F71 is the residue to look at first: a phenylalanine on a strand of the target, its aromatic ring open to a partner. The target is a Zn-ribbon domain-containing OB-fold protein from Actinomycetota, and F71 sits in a largely apolar surface with V69, L85, V87 and L97 on neighbouring strand positions. Y75 and F79 lie in a nearby loop. Further along, F18 and W19 from a helix join F40 and P41 from a loop to form an aromatic pocket. Charge appears at the edges, in E14, R95, R99 and D119.

Target sequence: MTDIRRPVPRPSPETTEFWEACRQERFQMPQCRDCGSFWFPPSAFCPQCWSLHWDWREASGSGQLHTFVIFRRQYHPAFPTPYALGVAQLEEGPRVLGRILTDGLDRLHVGLQVKLVWDHTGEWNIPAFQPVYDSGIEEPKVMGILKKLSG

The binder is a 66-residue minibinder that meets this surface mainly with its first and third helices. Helix 1 lays L13, L16, L19 and A20 along the strands, while helix 3 sends Y55 towards P7, V8, P9, F79 and I126 and F58 into the aromatic pocket. This starting design is the first baseline, and a variant replaces it only if it comes out ahead.

Starting design: QETATDRFQRRFLEILRDLADEDYDPEDADENYENEEDRELARGIAAAGPEGASYFYFNFLKLLRQ

Computed backbone of the complex, before any changes:
């Protein structure tokens, strides 16, 4: 009865539905009905135009690494070091903080493409992000540019 | 235009960078931050662990909206 336990989310009224969707591996964000903005984390009204009218929308989970921090000192025994926390700039607009799950911390850089993956912790599915290195092709920088231009 | 959430995220990330600095001592929060909100945030993130803090970042945002 002495197992080291990971910290777990503590839902609030504003985030309960978000975490329930996560249990089904669905990543949802609010979208304003009046101005069309997506935002994160969930709140009672649109932070852009103050509307109380919005819907939950499933989001792609795709974006770019906006910034990150690598931790080499351990603060919690359940989380071995090193690891990275970062902010993903999502295609829909919002910036979402989460762990960056990778075996290659040295390859992380601002602008790196990332995709949402689920970090399974106890009974929770927590949004995290994984680098996307393009499609098994050569040096991603050059080939990624060529694929983008050819469309 | 930067929202209140964007400002909080920026402050949160600045504190995360401090905590990642090998020379930083979280017990010195009173000396490292001028305002009580940042001190409370730094202590809270250190106590929960930075990786754990990402799980309930939403709760920290709510506490610091004031």
């Amino acid at each position: 009865m002495t197992d080291i336990r990971r910290p777990v989310p503590r839902p609030s009224p504003e985030t309960t539905e978000f975490w329930e969707a996560c249990r089904q591996e669905r990543f949802q964000m609010p979208q304003c009905r009046d101005c069309g903005s997506f935002w994160f984390p969930p709140s009672a009204f649109c932070p852009q135009c103050w509307s109380l009218h919005w819907d939950w929308r499933e989001a792609s989970g795709s974006g770019q690494l906006h910034t990150f921090v690598i931790f080499r000192r351990q603060y919690h025994p359940a989380f071995p070091t090193p690891y990275a926390l970062g902010v993903a700039q999502l295609e829909e607009g919002p910036r979402v903080l989460g762990r960056i799950l990778t075996d290659g911390l040295d390859r992380l850089h601002v602008g790196l493409q990332v995709k949402l993956v689920w970090d399974h912790t106890g009974e929770w599915n927590i949004p995290a992000f994984q680098p996307v290195y393009d499609s098994g092709i050569e040096e991603p920088k050059v080939m990624g540019i060529l694929k983008k231009l050819s469309g | 235009q930067e929202t209140a959430t964007d400002r909080f995220q920026r402050r949160f990330l600045e504190i995360l960078r401090d905590l990642a600095d090998e020379d930083y001592d979280p017990e010195d929060a009173d000396e490292n931050y001028e305002n009580e909100e940042d001190r409370e945030l730094a202590r809270g993130i250190a106590a929960a662990g930075p990786e754990g803090a990402s799980y309930f970042y939403f709760n920290f945002l709510k506490l610091l909206r004031q």

Nothing described here has been made or tested in a laboratory: the structures are computed, and so are the effects on binding.

## Trial 1: Q9E, A20E, Y24L and Y55M

With Q9E, A20E, Y24L and Y55M together, the modelled interface deteriorates sharply, and the starting design remains the baseline. In that baseline, the side chain of binder Q9 hydrogen-bonds to the backbone of target R95 and rests on V87. A20 lies against F71, Y24 makes a backbone hydrogen bond to R73, and Y55 covers P7, V8, P9, F79 and I126. The variant has no reliable modelled placement, so its new contacts cannot be read. A likely contributor is A20E, which puts a negative charge where a small apolar side chain meets an aromatic ring, but the four mutations cannot be separated.

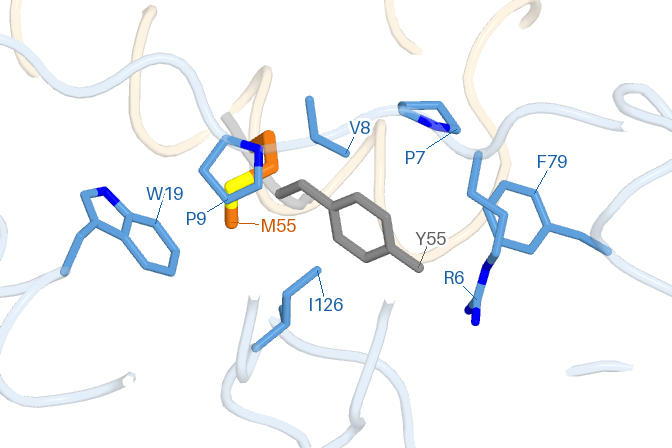
Close-up of Y55M near target residues P7, V8, P9, F79 and I126, with the old side chain in gray, the new one in orange and the target's residues in blue. Each close-up shows one of several predicted models, with close polar atoms joined by dashes; the text follows the consensus of the predictions, so the two can differ.

## Trial 2: A20S, E22Q, P50A and F58Y

The mutations A20S, E22Q, P50A and F58Y come out behind in the prediction, by a clear but not extreme margin, so the baseline stands. Two of them alter little: S20 still touches F71, and residue 22, in the loop after helix 1, only grazes R72 and R73 in either form. At the start of helix 3, P50 rests on F71 and Y75, whereas A50 meets F71, Y83 and L85. The largest loss is at position 58. F58 fills the pocket of T15, F18, W19, F40 and P41, but Y58 keeps only F40 and P41. Tyrosine's added hydroxyl may suit this apolar pocket poorly, though the mutation is not tested alone.

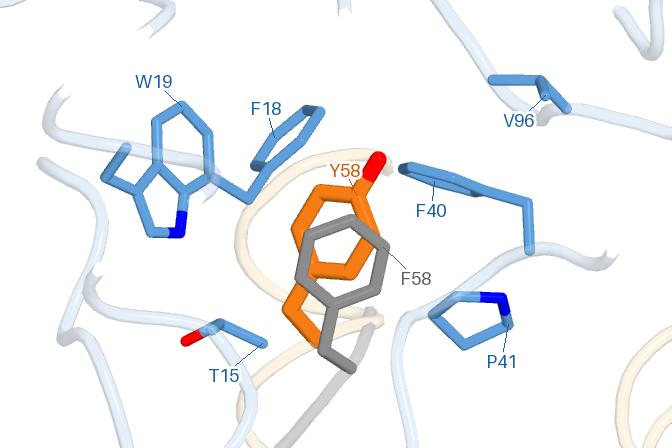
Close-up of F58Y beside target residues T15, F18, W19, F40 and P41.

## Trial 3: R17E, L19H, F58K and L61M

Combining R17E, L19H, F58K and L61M causes a large decrease in predicted affinity, and the baseline is unchanged. In the baseline, R17 hydrogen-bonds to target T67 and lies on V69. L19 touches F71 and Y75 and makes a backbone hydrogen bond to Y75, F58 occupies the aromatic pocket, and L61 sits on P41. The model gives no trustworthy position for the variant, so how the new side chains behave is unknown. F58K offers the plainest inference: a positive charge is a poor replacement for a ring among F18, W19 and F40. The other three mutations may also contribute.

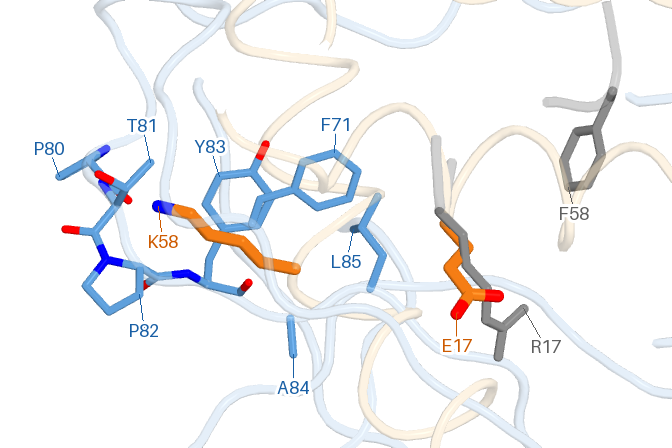
Close-up of F58K and R17E, with the variant laid onto the earlier design's pose and target residues including F71, Y83 and L85 drawn.

## Trial 4: E51I

Here a single mutation, E51I, is made near the start of helix 3. The modelled interface improves by a large margin, and the E51I design becomes the baseline. E51 already lies against target F79 and Y83, and I51 keeps both contacts while adding R99. Nearby, P50 gains Y83 and F58 gains P42, while L19 loses F71. The probable reason is polarity: isoleucine can cover two aromatic side chains without placing a negative charge against them. Because nothing else is mutated, the predicted gain belongs to this substitution, including the small rearrangements that accompany it.

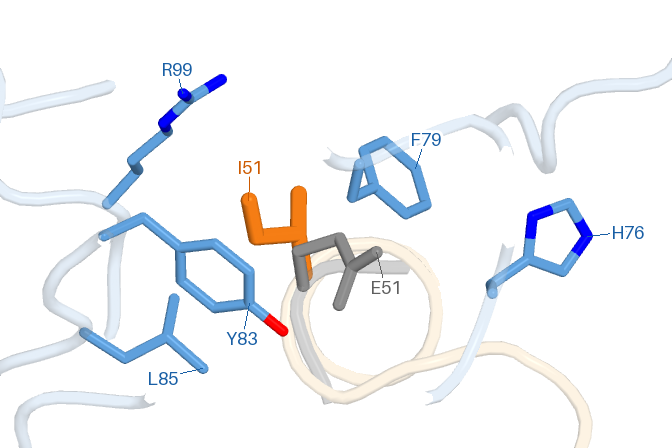
Close-up of E51I with target residues F79, Y83, L85 and R99.

## Trial 5: R17K, A20P, I51P and F56Y

The set R17K, A20P, I51P and F56Y falls far behind in the prediction, leaving the E51I design as the baseline. There, R17 hydrogen-bonds to T67 and to the backbone of F68 while packing against V69. A20 meets F71, I51 covers F79, Y83 and R99, and F56 touches P7, V8 and R10. None of the replacements can be assigned contacts, because the variant lacks a dependable pose. One reasonable inference is that proline, smaller than isoleucine, covers less of the apolar surface at position 51. The trial cannot say how much each mutation costs.

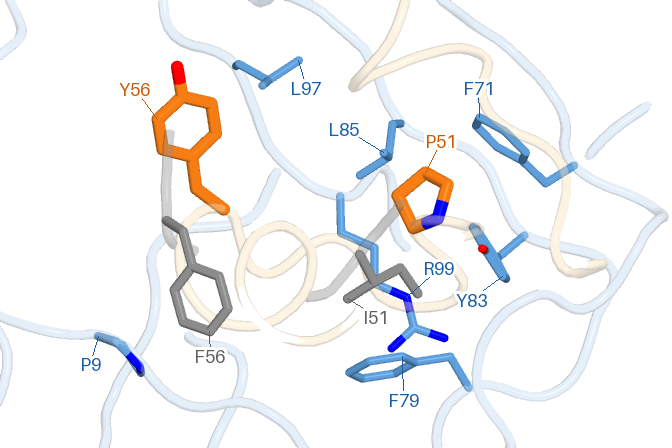
Close-up of I51P and F56Y, with the variant laid onto the earlier design's pose and target residues including F79, Y83, L97 and R99 drawn.

## Trial 6: A46N

A46N, a lone mutation in helix 2, lowers predicted affinity to a plain degree, and the baseline is kept. A46 packs against the ring of target Y75, whereas N46 only grazes it. Asparagine's polar side chain is probably less at home against that ring than alanine's methyl group. The effects also spread: Q9 loses V87, P50 loses Y83 and F56 loses P7, while E22 gains a backbone hydrogen bond to R73. That one gain does not offset the rest in the prediction.

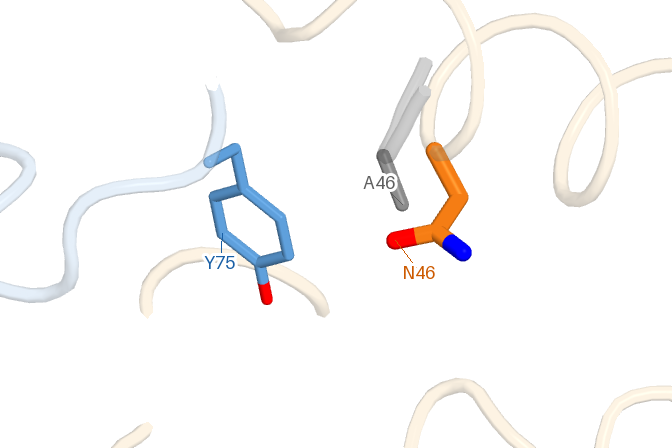
Close-up of A46N facing target residue Y75.

## Trial 7: Q9S, L16F, A20G and Y24G

Q9S, L16F, A20G and Y24G are introduced together, and the modelled interface becomes much worse; the baseline does not move. Before the change, Q9 bonds to the backbone of R95 and touches V87, L16 lies between F71 and L85, A20 meets F71, and Y24 supplies a backbone hydrogen bond to R73. Afterwards the pose is too uncertain to assign any of these contacts. Size may matter at both ends of the scale: S9 and G20 offer less surface than the residues they replace, while F16 is bulkier than leucine. None of these effects is isolated.

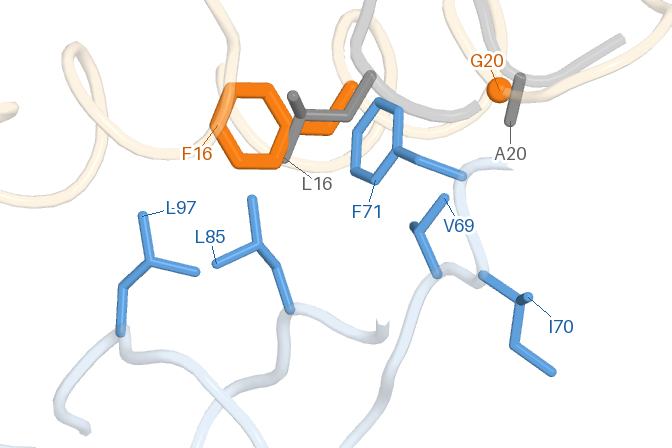
Close-up of L16F and A20G near target residues V69, F71, L85 and L97.

## Trial 8: A48T

The mutation A48T, in helix 2, comes out level with the baseline, which is retained. A48 lies at the margin, brushing P7, H76 and F79 of the target. T48 makes a firmer contact with P7, and elsewhere L63 gains R10. Against that, F56 loses P7 and F58 loses P42. These small gains and losses may simply offset one another, so a better local contact brings no predicted advantage overall.

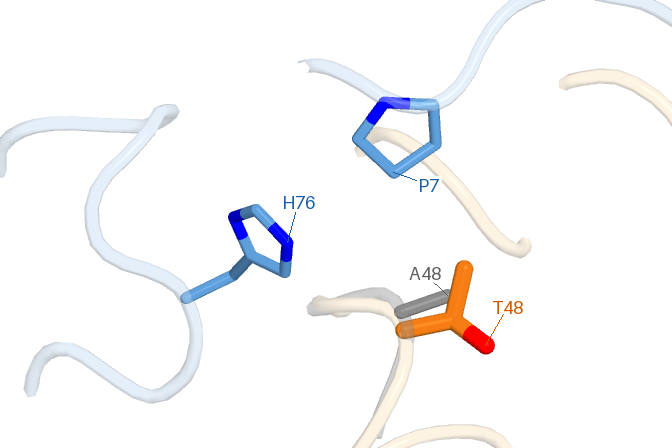
Close-up of A48T near target residues P7 and H76.

## Trial 9: G44A

G44A, also in helix 2, leaves predicted affinity about where it was, and the baseline carries on. Neither G44 nor A44 keeps a lasting contact with the target. An added methyl group that faces no target residue has little direct means of changing the interface, which fits the result.

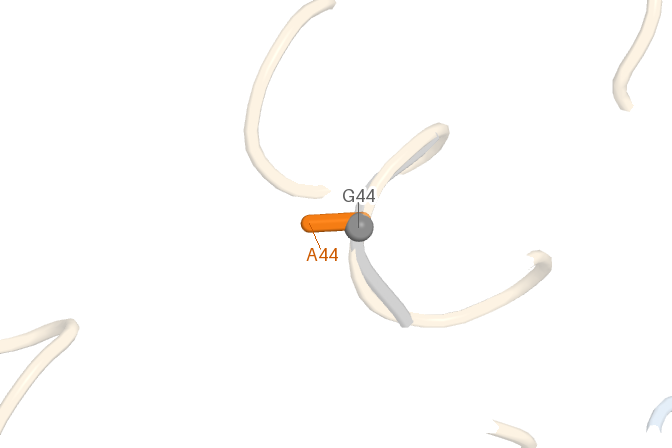
Close-up of G44A, with no target residue near enough to be drawn.

## Trial 10: T5S, R17K, I51E and S54A

T5S, R17K, I51E and S54A together bring a severe predicted loss, so the baseline holds. Position 51 is the instructive one. E51 forms salt bridges with target R6 and R99 and still touches F79, but it gives up Y83 and places its negative charge close to D119. That repulsion, with the loss of an apolar side chain, may outweigh the salt bridges. Meanwhile K17 keeps V69 but loses the hydrogen bonds to T67 and the F68 backbone. A54 only grazes L97, S5 loses a marginal touch on F40 and P41, Q9 loses both V87 and R95, and F56 loses R10. L19 gains F71 and E22 gains a backbone bond to R73, yet the whole remains far behind.

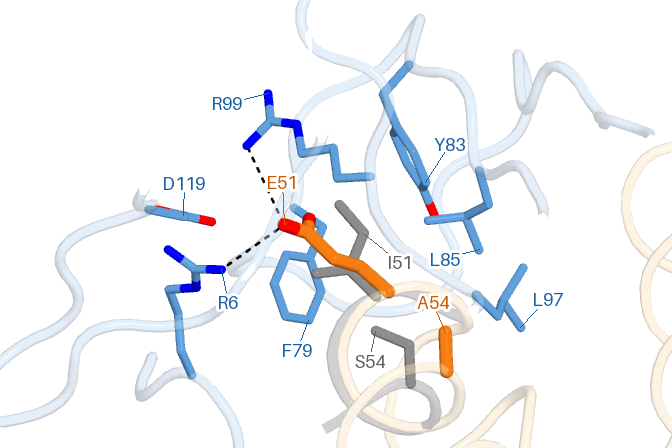
Close-up of I51E and S54A with target residues R6, F79, Y83, L97, R99 and D119.

## Trial 11: P50M

P50M is tested alone, and the modelled interface deteriorates greatly; the baseline keeps its proline. P50 touches F71, Y75 and Y83, a cluster of three aromatic side chains. With M50 the model reaches no reliable arrangement, so the contacts do not explain the loss. Methionine's longer side chain may fit less well where compact proline sits, but that is only a possibility. The size of the predicted penalty, at least, can be assigned to this mutation.

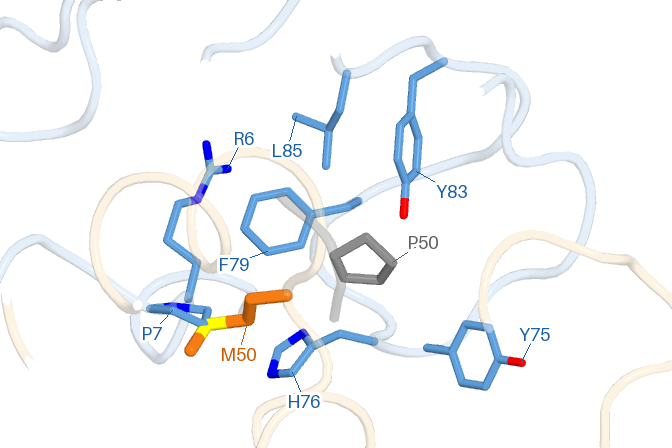
Close-up of P50M, with the variant laid onto the earlier design's pose and target residues including Y75, F79 and Y83 drawn.

## Trial 12: L13V

For L13V, in helix 1, the prediction shows no real change, and the baseline remains in place. L13 touches T67 and V87; the shorter V13 keeps T67 but loses V87. Elsewhere D21 gains a backbone hydrogen bond to R73 and F58 loses P42. Since valine is still apolar, it plausibly preserves enough of the local character for the smaller contact to be tolerated.

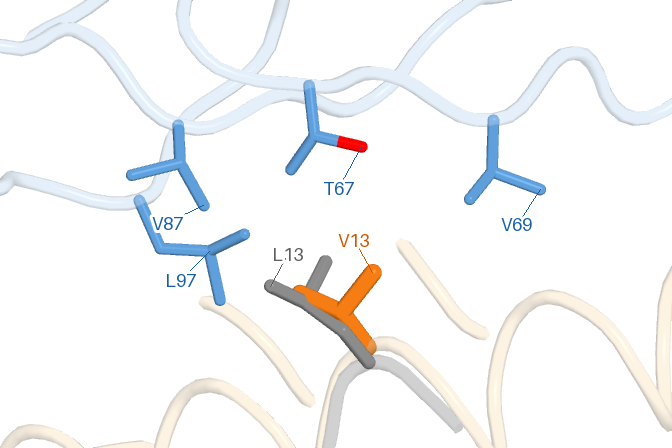
Close-up of L13V near target residues T67, V69, V87 and L97.

## Trial 13: T5E, L13H, Y55L and F56K

Carrying T5E, L13H, Y55L and F56K, the variant finishes far behind in the prediction, and the baseline survives. Y55 covers P7, V8, P9, F79 and I126 and hydrogen-bonds to D119; L55 retains only P9 and picks up W19. F56 touches P7, V8 and R10, but K56 has no steady contact. H13 keeps T67 without V87, and E5 loses a marginal touch. Leucine has neither tyrosine's ring nor its hydroxyl, which probably hurts at position 55. The binder also shifts: Q9 trades its V87 and R95 backbone contacts for a bond to R95 itself, and R17 loses T67, while L16 gains V69 and L19 gains F71. No single mutation can be blamed.

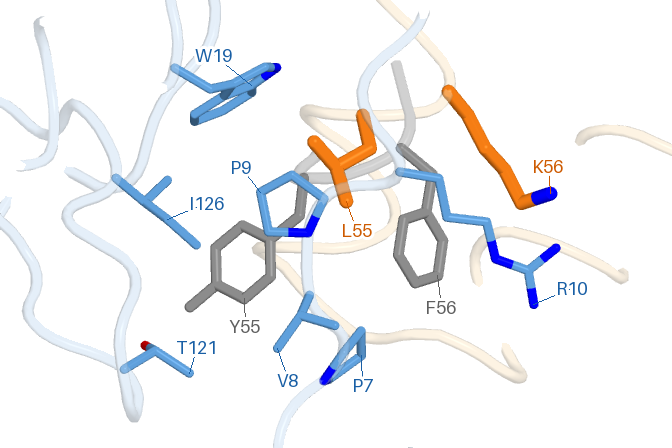
Close-up of Y55L and F56K near target residues P7, V8, P9, R10, W19 and I126.

## Trial 14: L13Y, L19N, P50L and Y57I

L13Y, L19N, P50L and Y57I produce a steep drop in predicted affinity, with no change of baseline. The modelled binder now sits differently, so the contacts describe a new arrangement rather than four local swaps. Y13 meets V87 and L97 instead of T67 and V87. N19 loses both the packing and the backbone hydrogen bond that L19 makes with Y75, L50 keeps only Y75, and I57 loses P41 and L97. At position 19, a polar side chain is probably a weak substitute for an apolar one beside Y75.

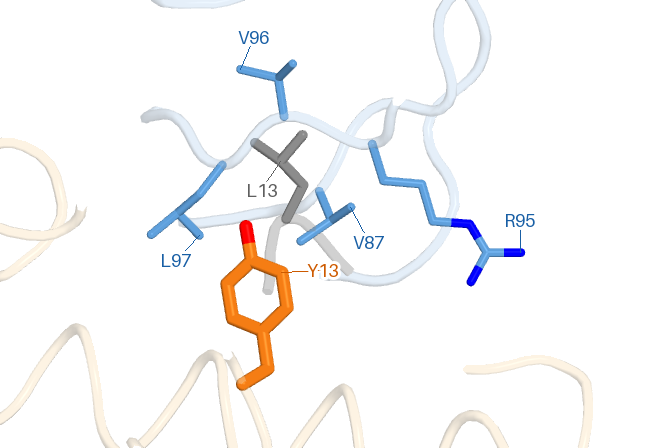
Close-up of L13Y, with the old binder laid onto the new pose and target residues V87, R95, V96 and L97 drawn.

## Trial 15: Q9N, L13S, R17A and Y24L

With Q9N, L13S, R17A and Y24L, the modelled interface is again far worse, and the baseline persists. N9 merely grazes F40, P41 and R95, S13 grazes V87, and A17 grazes V69 without R17's hydrogen bonds to T67 and the F68 backbone. L24 still makes the backbone hydrogen bond to R73, so that contact does not require tyrosine's side chain. The three shortened side chains of helix 1 probably cover too little of the strands. L16 gains L97, E22 gains R73 and P26 gains Y75, but P50 loses Y83, F56 loses P7 and F58 loses P42.

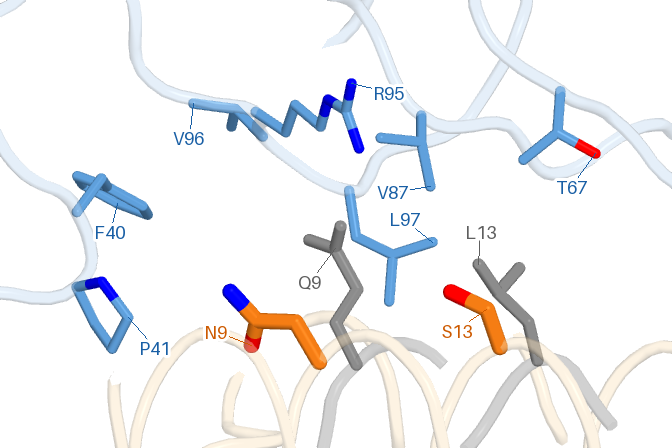
Close-up of Q9N and L13S near target residues F40, P41, T67, V87, R95 and L97.

## Trial 16: Q9L, L19F, S54A and F56N

The combination Q9L, L19F, S54A and F56N comes out ahead in the prediction by a plain margin, and all four mutations enter the baseline. L9 gives up Q9's hydrogen bond to the R95 backbone but packs on both V87 and R95. F19 retains its contacts with Y75 and adds F71, while A54 keeps L97 and adds L85. N56 exchanges F56's packing on P7 and V8 for hydrogen bonds to the backbones of V8 and R10, and touches P9 and R10. D6 also gains R95, and L13 gains F68 and V69. A46 loses Y75, P50 loses Y83 and Y55 loses P9. Greater apolar coverage in helix 1 is a plausible reason, but the credit cannot be divided.

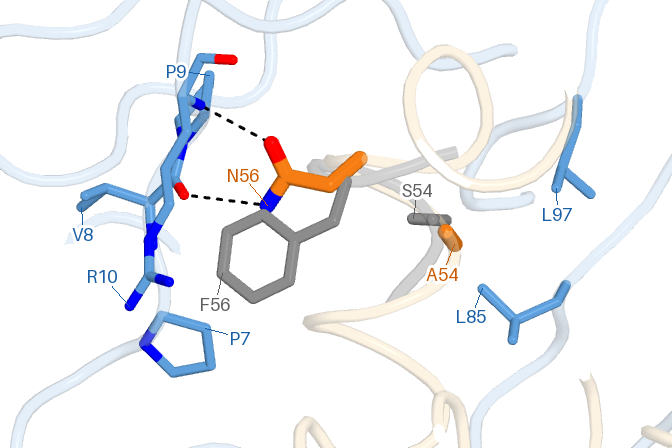
Close-up of F56N and S54A near target residues P7, V8, P9, R10, L85 and L97.

## Trial 17: Y57R

Y57R, on its own in helix 3, comes out plainly behind, and the design from trial 16 stays the baseline. Y57 packs on target L97 and hydrogen-bonds to its backbone; R57 has no steady contact. Replacing an aromatic side chain with a charged one probably sacrifices the packing on apolar L97. L9 also loses V87 and P26 loses Y75.

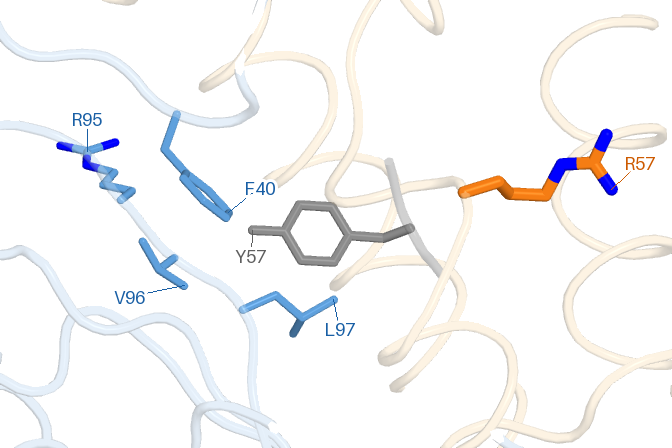
Close-up of Y57R near target residues F40, R95, V96 and L97.

The overall best is therefore the design from trial 16, which carries Q9L, L19F, E51I, S54A and F56N and is predicted to be far better than the start.

Final design: QETATDRFLRRFLEILRDFADEDYDPEDADENYENEEDRELARGIAAAGPIGAAYNYFNFLKLLRQ

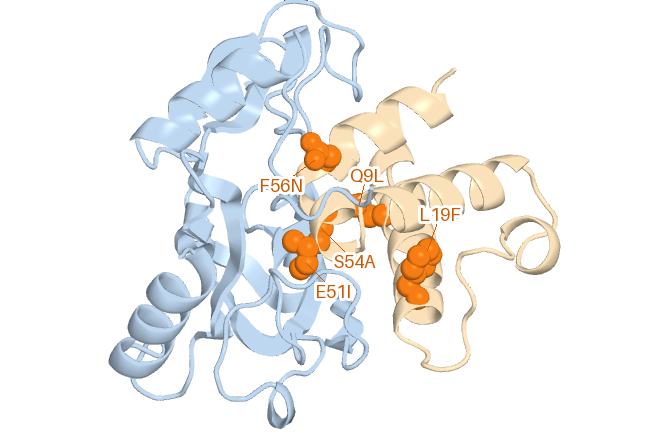
The whole final complex, with the target in pale blue, the binder in pale orange and the side chains that differ from the start as orange spheres.

## What this target wants from a binder

The predictions favor an apolar helix 1 along the strands. Leucine at 9 and phenylalanine at 19 belong to the improved combination, though neither is proven alone. Position 13 accepts leucine or valine, while its polar replacements appear only in losing groups. R17 is worth keeping for T67, the F68 backbone and V69; every substitute loses, but always in company.

In helix 3, the clearest lesson is isoleucine at 51, beside F79 and Y83: avoid glutamate there, even if it can reach an arginine. Keep P50, since methionine alone is heavily penalized, and Y57, since arginine alone also loses. Aromatic residues at 55 and 58 look valuable against the P7, V8 and F79 surface and the F18, W19 and F40 pocket, but the evidence comes from grouped mutations. At 56, asparagine's bonds to the loop backbone are promising, not isolated.

Helix 2 matters less directly. Changes at 44 and 48 are neutral, while asparagine at 46 is unfavorable even though the final A46 no longer packs on Y75. Above all, the predictions advise against placing charge on the apolar surface, and against judging a mutation by one new contact alone.